# Designing a minibinder against a Eubacteriales ATP-binding protein

Target, an ATP-binding protein from Eubacteriales: MERRKEVIEVEAVSGNLDQVTGFVEKQVLQMGCPPKLAMQIILAVEEAFVNVVDYAYAPEIGMCRIAVETAQLDEGRGDAVITFIDSGKAFNPLLKENPDITLSVDERQIGGLGIYMVKEIMDSVTYEYKDAENHLTMVKSW

Starting binder, 68 residues: PLIVIFAILAVIKRRKARNPGSIFNRLESDRYLDDLERDLERHAGEEETPEARDEFWDRLYEEAKRNQ

The predicted pose of the binder on its target:
């Protein structure tokens, strides 16, 4: 079993989105994550970062720390634990009401879909407010 | 119905429109996503199965490889 932890810290602005997604993609691929699954993880990572940009500090600018813990297990299995940390306003994105996805394609609801998608992609999504920080943790295994 | 698949597709399209830096602007063309949505709508009355969701991800991934 091989385990790694890598961390970056960036300003929570839309211009840093590519840096964040690239960082996470590199970490999971290096530890054996299948490329198709890495694409799914990146979609969830993008949504998590955009939520920090939109809600944590606006209209001010603050920092976002992204920690990626990866493990390489037997038989090509592994996992990733991805944590988004900010010191902005306390806000639990998991409490957003899920959209009514039973509606037809033409009646699709735009708001609230992002966190619903994250919950569908990831095996686990949890939130904790501690030490004056928001911690959003997403877990995916392969 | 392909409910979860259409929700995911809607999120991807929204992110591409709102964030020029979104990785999906490099991986998936707007035309491809529109064509995929139209194709899926022809089958919207069908039950969404785990196999259908996996095929959806396969299709997105293969297009992403083409655009690398």
């Amino acid at each position: 079993m091989e385990r790694r932890k890598e961390v970056i810290e960036v300003e929570a602005v839309s211009g840093n989105l590519d840096q964040v997604t690239g960082f996470v993609e590199k970490q999971v691929l290096q530890m054996g994550c299948p490329p198709k699954l890495a694409m799914q993880i990146i979609l969830a990572v993008e949504e998590a970062f955009v939520n920090v940009v939109d809600y944590a500090y606006a209209p001010e600018i603050g920092m976002c720390r992204i920690a990626v813990e990866t493990a390489q297990l037997d038989e090509g299995r592994g996992d990733a634990v991805i944590t988004f940390i900010d010191s902005g306003k306390a806000f639990n994105p998991l409490l957003k009401e899920n959209p009514d996805i039973t509606l037809s394609v033409d009646e699709r609801q735009i708001g609230g879909l992002g966190i619903y998608m994250v919950k569908e992609i990831m095996d686990s999504v949890t939130y904790e407010y501690k030490d004056a920080e928001n911690h959003l943790t997403m877990v995916k295994s392969w | 119905p392909l409910i979860v698949i259409f929700a995911i597709l809607a999120v991807i399209k929204r992110r591409k429109a709102r964030n020029p830096g979104s990785i999906f602007n490099r991986l998936e063309s707007d035309r491809y996503l529109d064509d995929l949505e139209r194709d899926l709508e022809r089958h919207a009355g069908e039950e969404e199965t785990p196999e259908a969701r996996d095929e959806f991800w396969d299709r997105l991934y293969e297009e992403a490889k083409r655009n690398q």

The site is mostly helical. It combines nonpolar target residues, including Met39, Leu43, Val50, Leu113 and Met117, with charged ones such as Lys36, Glu46 and Glu47. The binder meets it with helices 1, 2 and 4 and the loop after helix 1.

Every structure and binding outcome here comes from computational prediction rather than measurement. Each design is compared with the parent sequence, the best one so far. Residues belong to the binder unless identified as the target's.

## Design 1: Phe6→Leu + Ser22→Thr

What happens when helix 1 loses a ring and the following loop gains a methyl group?

Prediction: The design ranks far lower. Ser22 hydrogen-bonds to target Glu46, whereas Thr22 makes a backbone hydrogen bond with target Asp18. Position 6 only grazes the target in either form. The altered loop may contribute, but neither substitution is tested alone.

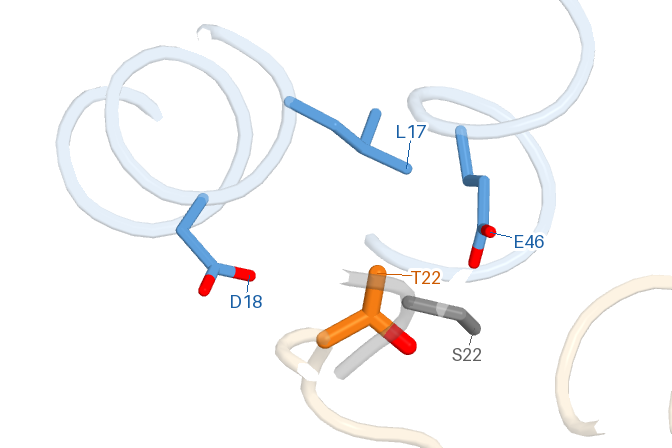
Ser22→Thr near target Leu17, Asp18 and Glu46, with the old side chain gray, the new one orange and target residues blue. These views use one predicted model apiece and draw its polar contacts as dashes; the description keeps to bonds found in a majority of the models.

## Design 2: Asp54→Leu

How does leucine compare with aspartate in helix 4?

Prediction: The effect is strongly negative. Binder Asp54 forms a salt bridge with target Lys36, while uncharged leucine finds no lasting partner. Trp57 also loses its packing against that lysine, and Phe24 against target Met39, suggesting a disturbance beyond the charge pair.

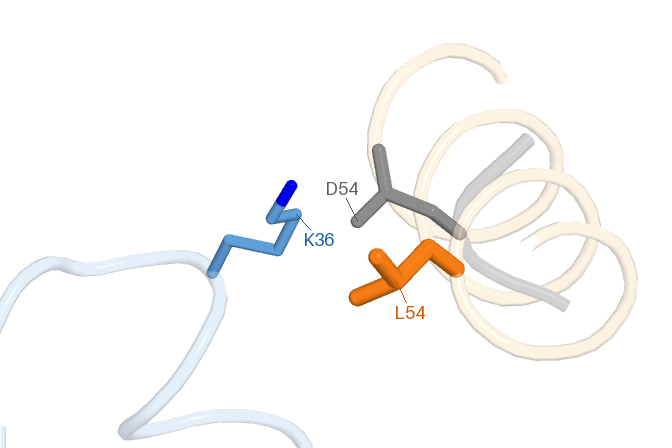
Binder Asp54→Leu beside target Lys36.

## Design 3: Ser22→Pro + Glu28→Ile

What follows when two polar loop residues become nonpolar?

Prediction: The ranking is essentially unchanged, and the parent sequence stays. Pro22 replaces the hydrogen bond to target Glu46 with packing against target Leu17 and Glu46, while position 28 loses a marginal contact. Elsewhere, Arg18 gains a salt bridge to target Asp54 and Arg14 loses its hydrogen bond to target Ile110. Gains may offset losses, so the serine's bond appears replaceable.

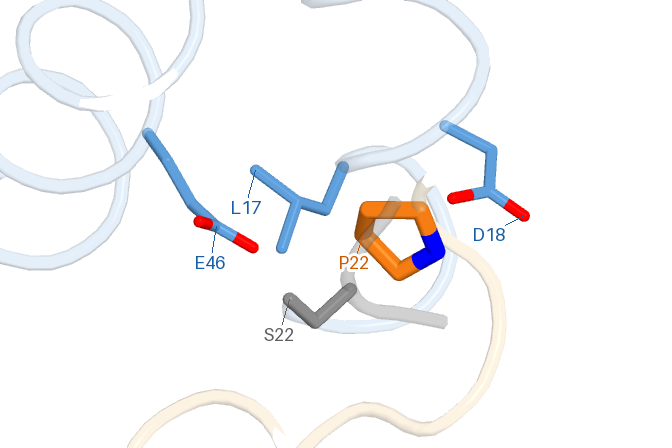
Ser22→Pro with target Leu17, Asp18 and Glu46.

## Design 4: Arg26→Leu + Asp54→Ser

What does removing a charge from each of helices 2 and 4 do?

Prediction: The design is expected to bind more weakly. The salt bridges from Arg26 to target Asp18 and from binder Asp54 to target Lys36 both disappear. Leu26 makes no stable contact and Ser54 only brushes the lysine. Lost charge pairing is a plausible cause, though each substitution's share is unknown.

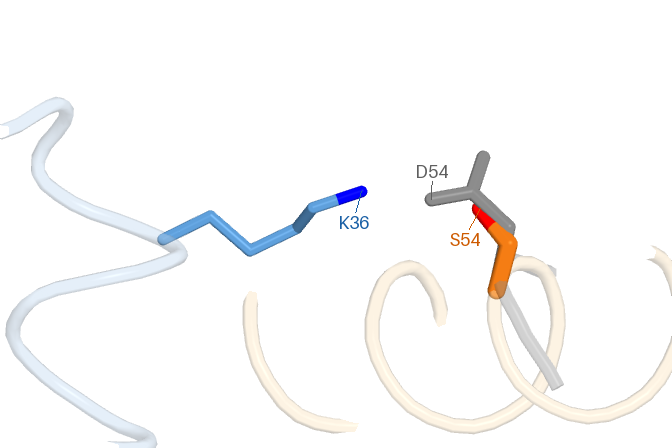
Binder Asp54→Ser beside target Lys36.

## Design 5: Arg14→Lys

Does it matter which positive side chain occupies this helix 1 position?

Prediction: Lysine ranks higher and enters the parent sequence. It keeps arginine's packing against target Ile110 but gives up the hydrogen bond to that residue's backbone. Meanwhile, Val4 gains contact with target Tyr116, and target Glu46 gains a backbone hydrogen bond from binder Ile23 and packing from binder Phe24. The benefit may come from better seating across the site.

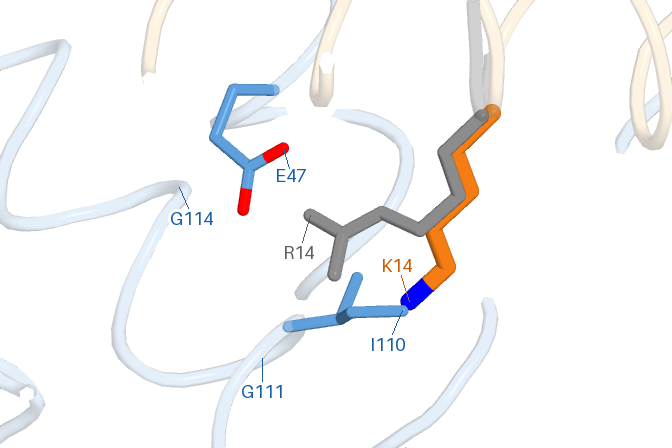
Arg14→Lys among target Glu47, Ile110, Gly111 and Gly114.

## Design 6: Arg15→Lys + Ile23→Val

How does the same exchange fare one position along, together with a smaller residue in helix 2?

Prediction: This pair ranks much lower. Lys15 retains the salt bridge to target Glu47 but loses arginine's hydrogen bond to the backbone of target Leu43. Val23 keeps the backbone bond with target Glu46 and adds packing against target Ile42. These modest changes do not readily explain so large a drop.

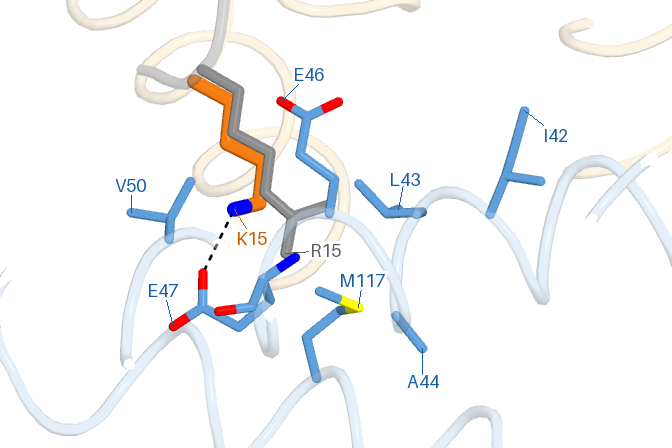
Arg15→Lys with nearby target residues, including Leu43, Glu46 and Glu47.

## Design 7: Arg15→Leu

What if position 15 becomes hydrophobic?

Prediction: The effect is negative. Leucine still rests against target Glu46, but its side chain cannot reproduce arginine's bonds to target Glu47 and the backbone of target Leu43. Lys14 takes up a salt bridge with that same Glu47, apparently without fully compensating in this parent sequence.

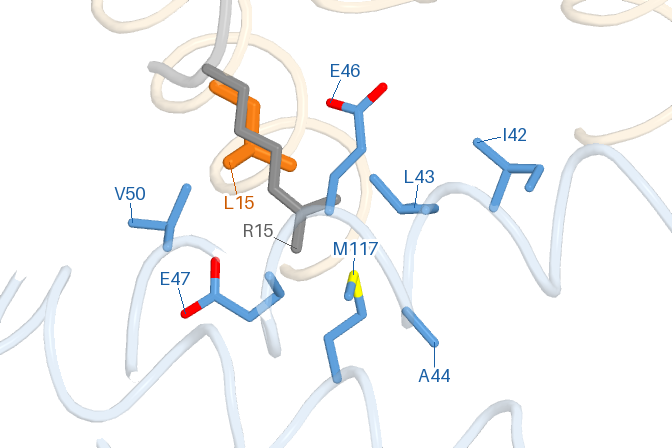
Arg15→Leu near target Leu43, Glu46, Glu47 and Val50.

## Design 8: Glu28→Asp

What comes of shortening an acidic loop residue by one carbon?

Prediction: The design ranks lower. A faint contact with target Met39 vanishes and the binder shifts, with helix 1 losing contacts to target Ile101, Tyr116 and Leu43. Ile28 loses the same faint contact in design 3 with no overall penalty, so an effect of aspartate on loop shape seems likelier.

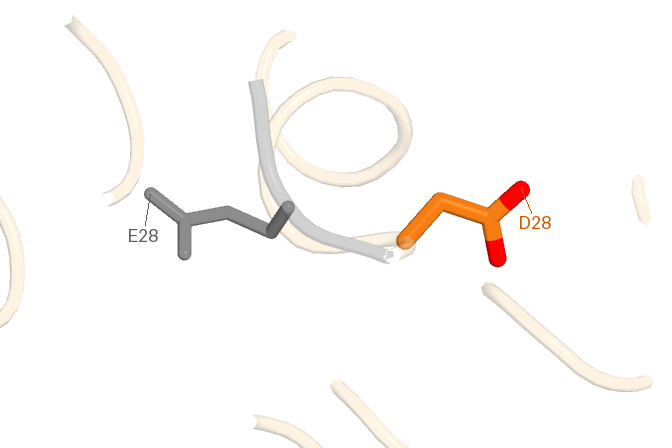
Glu28→Asp, with the old binder laid onto the new pose and no target residue close enough to draw.

## Design 9: Val4→Leu + Leu27→Asp

How does the binder respond to more bulk in helix 1 and an acid in helix 2?

Prediction: It is modelled to bind far more weakly. Leu4 meets target Tyr116 and Glu120 just as valine does. Asp27, however, loses leucine's packing against target Met39, and nearby Phe24 disengages from target Met39 and Leu43. A carboxylate probably suits this nonpolar patch poorly, although Leu4 may also contribute.

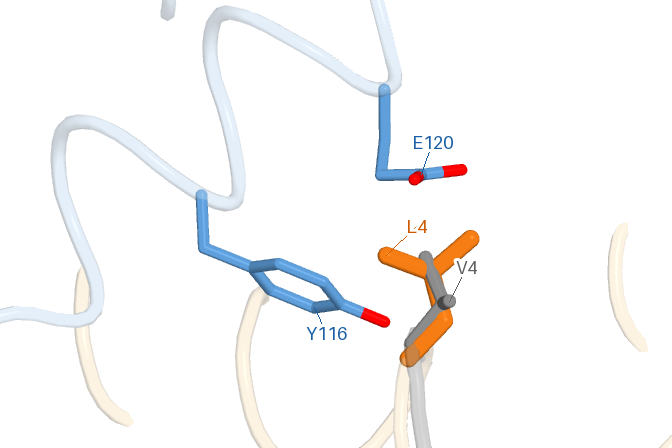
Val4→Leu beside target Tyr116 and Glu120.

## Design 10: Ile3→Leu + Trp57→Arg

What results from an isomer swap in helix 1 and an aromatic-to-charged swap in helix 4?

Prediction: The ranking falls sharply. In the parent sequence, Ile3 touches target Ile101 and Trp57 lies across target Lys36, Met39, Gln40 and Ile121. The variant cannot be placed reliably, so its contacts are unknown. Replacing a broad ring with a positive charge beside a lysine is the more obvious suspect.

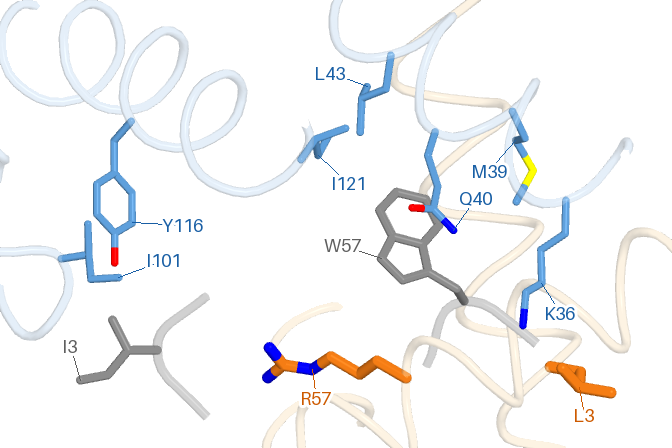
Trp57→Arg and Ile3→Leu laid onto the parent's pose, near target Lys36, Met39, Gln40, Ile101 and Ile121.

## Design 11: Lys14→Glu + Leu60→Val

What does a charge reversal in helix 1 do alongside a shorter residue in helix 4?

Prediction: The effect is large and negative. Glu14 loses lysine's contact with target Ile110, while Val60 packs against target Met39, which leucine only skims. Position 14 may prefer a positive charge because target Glu47 is nearby, but the pair does not isolate this.

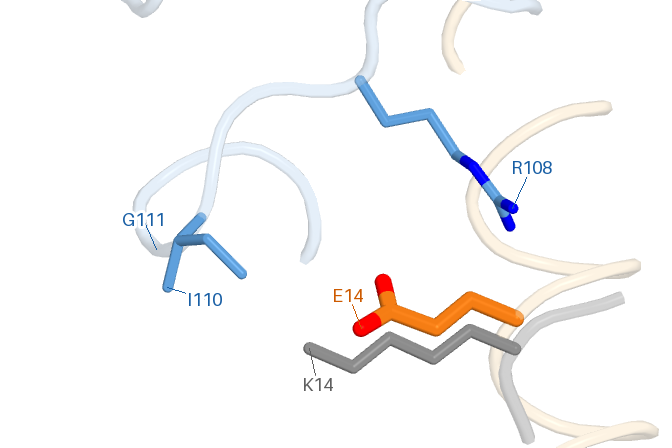
Lys14→Glu with target Arg108, Ile110 and Gly111.

## Design 12: Asn19→Phe + Gly21→Asp

How do a ring and an acid fare in the loop after helix 1?

Prediction: The design is expected to bind more tightly, and both substitutions carry forward. Asn19 touches target Leu17, whereas Phe19 spreads over target Ser14, Leu17 and Val50. Asp21 settles against target Gly15, replacing glycine's glancing contacts. Fuller coverage of this edge of the site plausibly explains their joint gain.

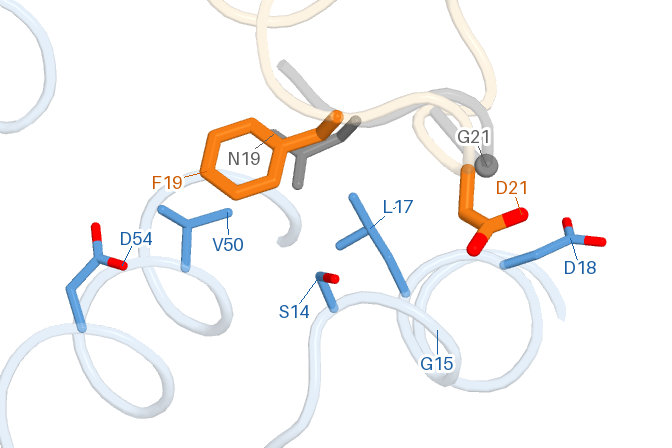
Asn19→Phe and Gly21→Asp near target Ser14, Gly15, Leu17 and Val50.

## Design 13: Ala64→Ser

What difference does a hydroxyl group make late in helix 4?

Prediction: Serine ranks far lower. Both residues make only slight contact with target Met39, so local contacts offer little explanation. Farther away, Asp21 leaves target Gly15 and Phe24 leaves target Glu46. Serine is more polar and less helix-favoring than alanine, and may unsettle the binder's fold.

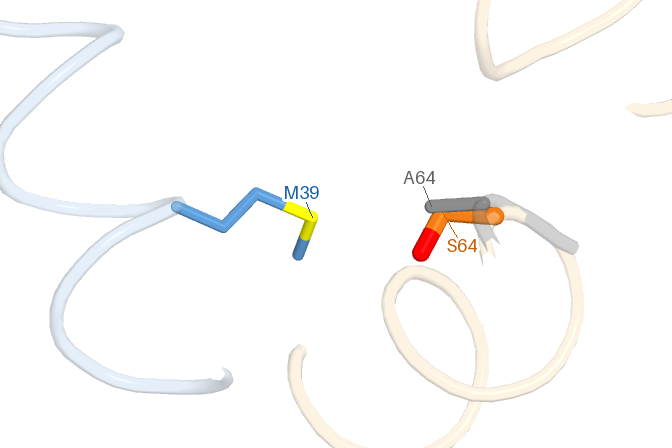
Ala64→Ser beside target Met39.

## Design 14: Glu47→Pro

What happens when proline restricts a binder loop at position 47?

Prediction: The effect is strongly negative. Neither residue holds a contact with the target, yet the pose moves. Val4 and Ala7 lose target Tyr116, and Ile3 switches to it from target Ile101. A backbone constraint may thus alter how a distant helix is presented.

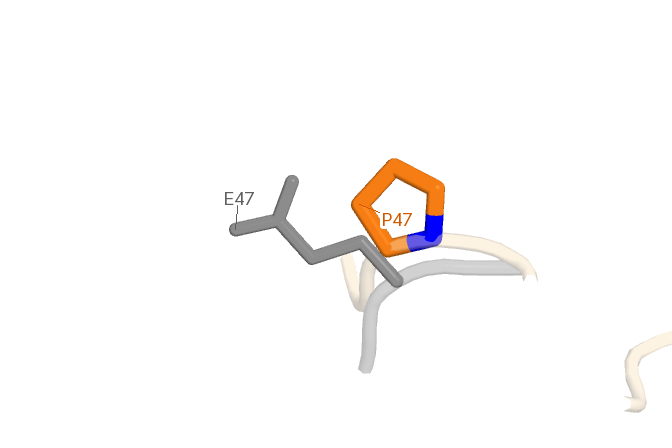
Binder Glu47→Pro, with the old binder overlaid on the new pose and no target residue near enough to show.

## Design 15: Arg15→Leu + Arg18→Lys

How does leucine at position 15 fare with lysine one helical turn away?

Prediction: The pair ranks higher and becomes the parent sequence. Leu15 trades arginine's salt bridges to target Glu46 and Glu47 for packing against target Glu46 and Val50. Lys18 forms a salt bridge with target Asp54, which Arg18 hardly reaches in the parent sequence, and Lys14 pairs with target Glu47.

Leucine alone ranks lower in design 7, so context seems to matter. Lys18 may supply the missing compensation, but Phe19 and Asp21 are also new since then.

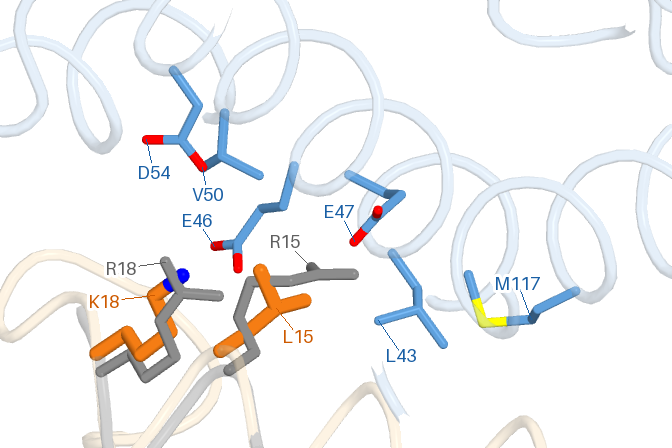
Arg15→Leu and Arg18→Lys near target Glu46, Glu47, Val50 and Asp54.

## Design 16: Val4→Lys + Phe19→Ile

What follows from a charge early in helix 1 and a branched residue in the loop?

Prediction: The design ranks much lower. The parent's Val4 lies against target Tyr116 and Glu120, and its Phe19 against target Ser14 and Val50. No dependable pose emerges for the variant, so disrupted packing at either spot remains a guess.

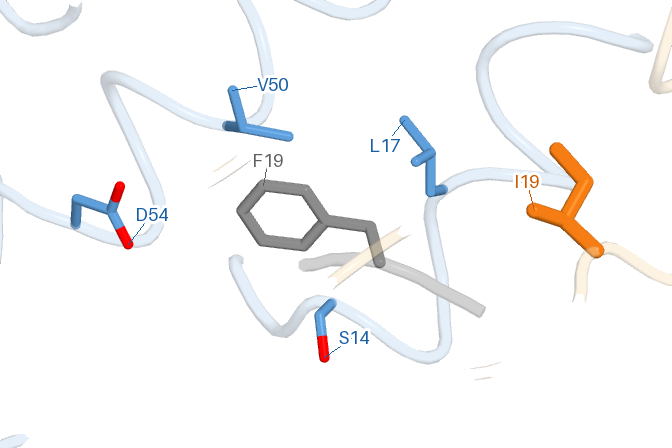
Phe19→Ile laid onto the parent's pose, with target Ser14, Leu17, Val50 and Asp54.

## Design 17: Ile3→Ser + Leu27→Arg

What if helices 1 and 2 each exchange a hydrophobic residue for a polar one?

Prediction: Computed binding is weaker. Ser3 loses isoleucine's packing against target Ile101 and Tyr116, although Leu2 moves in on the tyrosine. Arg27 gains a salt bridge to target Glu25, whereas Leu27 has no persistent contact in this parent sequence. The new interactions apparently fail to make up for the lost nonpolar side chains.

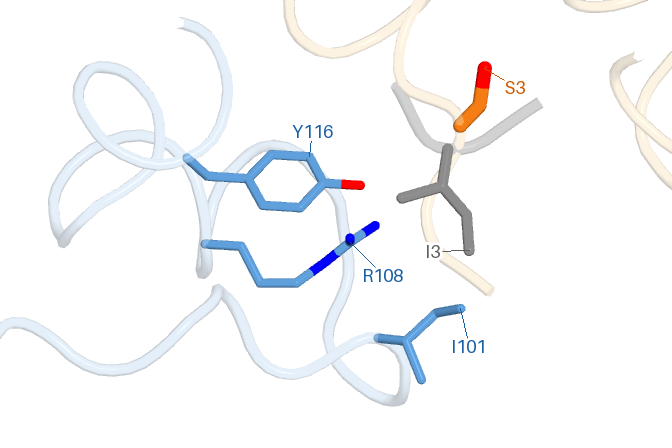
Ile3→Ser with target Ile101, Arg108 and Tyr116.

## Design 18: Phe6→Met + Phe24→Leu

How do nonaromatic hydrophobic residues compare with phenylalanines in helices 1 and 2?

Prediction: They rank far lower. Met6 loses the contact with target Val105. Phe24 spans target Met39, Leu43 and Glu46, but leucine reaches only Leu43 among them. The breadth of a ring probably matters at one or both positions.

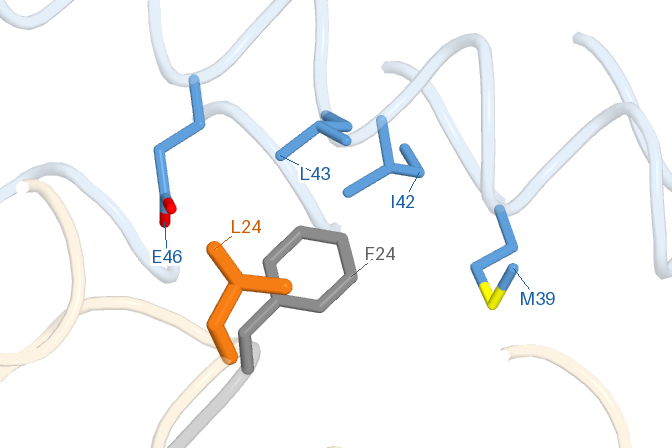
Phe24→Leu among target Met39, Ile42, Leu43 and Glu46.

## Design 19: Asp54→Glu

What does lengthening this helix 4 acid do?

Prediction: The effect is strongly negative. Glutamate keeps the salt bridge to target Lys36, and some packing is even added elsewhere, so the contacts do not explain the result. Since the leucine and serine designs also rank lower, aspartate's particular geometry may matter along with its charge.

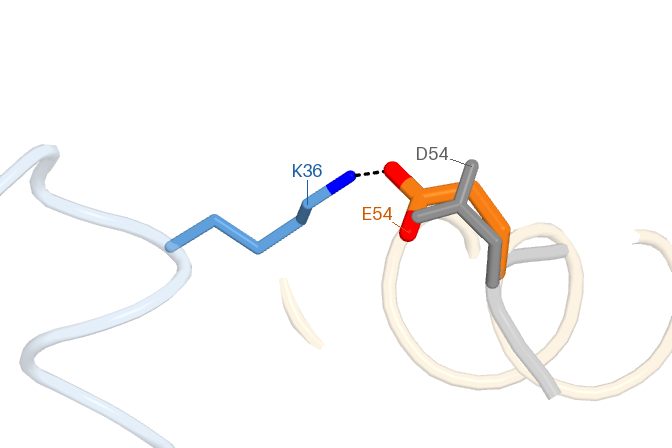
Binder Asp54→Glu beside target Lys36.

## The final sequence

Design 15 is the best overall and ranks far above the start. It carries Arg14→Lys + Arg15→Leu + Arg18→Lys + Asn19→Phe + Gly21→Asp, and its interface is predicted with confidence.

Final binder: PLIVIFAILAVIKKLKAKFPDSIFNRLESDRYLDDLERDLERHAGEEETPEARDEFWDRLYEEAKRNQ

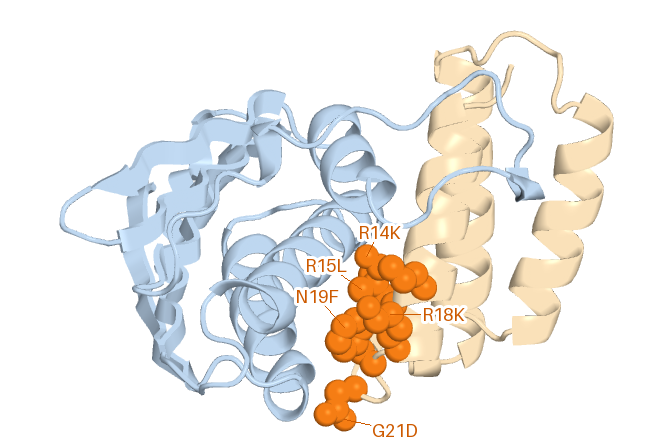
The final complex, with the target pale blue, the binder pale orange and side chains that differ from the start as orange spheres.

## What this target wants from a binder

The predictions favor a nonpolar face on helix 1, where Ile3, Val4, Phe6, Ala7, Ile8, Val11 and Ile12 cover a surface including target Leu43, Ile101, Val105, Leu113, Tyr116 and Met117. Farther along, they favor lysines at 14 and 18, paired with target Glu47 and Asp54. Leu15 is favored only in the design that also has Lys18, Phe19 and Asp21.

Broad aromatic side chains appear preferred at Phe19, over target Val50, and at Phe24 and Trp57, around target Met39, though this evidence comes from paired substitutions. Polar contacts complete the modelled interface: Ser22 and Ile23 hydrogen-bond with target Glu46, Arg26 pairs with target Asp18, and binder Asp54 and Asp58 pair with target Lys36.

The predictions disfavor replacing binder Asp54, even with glutamate, as well as designs that remove the interface rings or put an acid at 14 or 27. They also disfavor binder Glu28→Asp, Glu47→Pro and Ala64→Ser, so positions with little or no target contact deserve care too.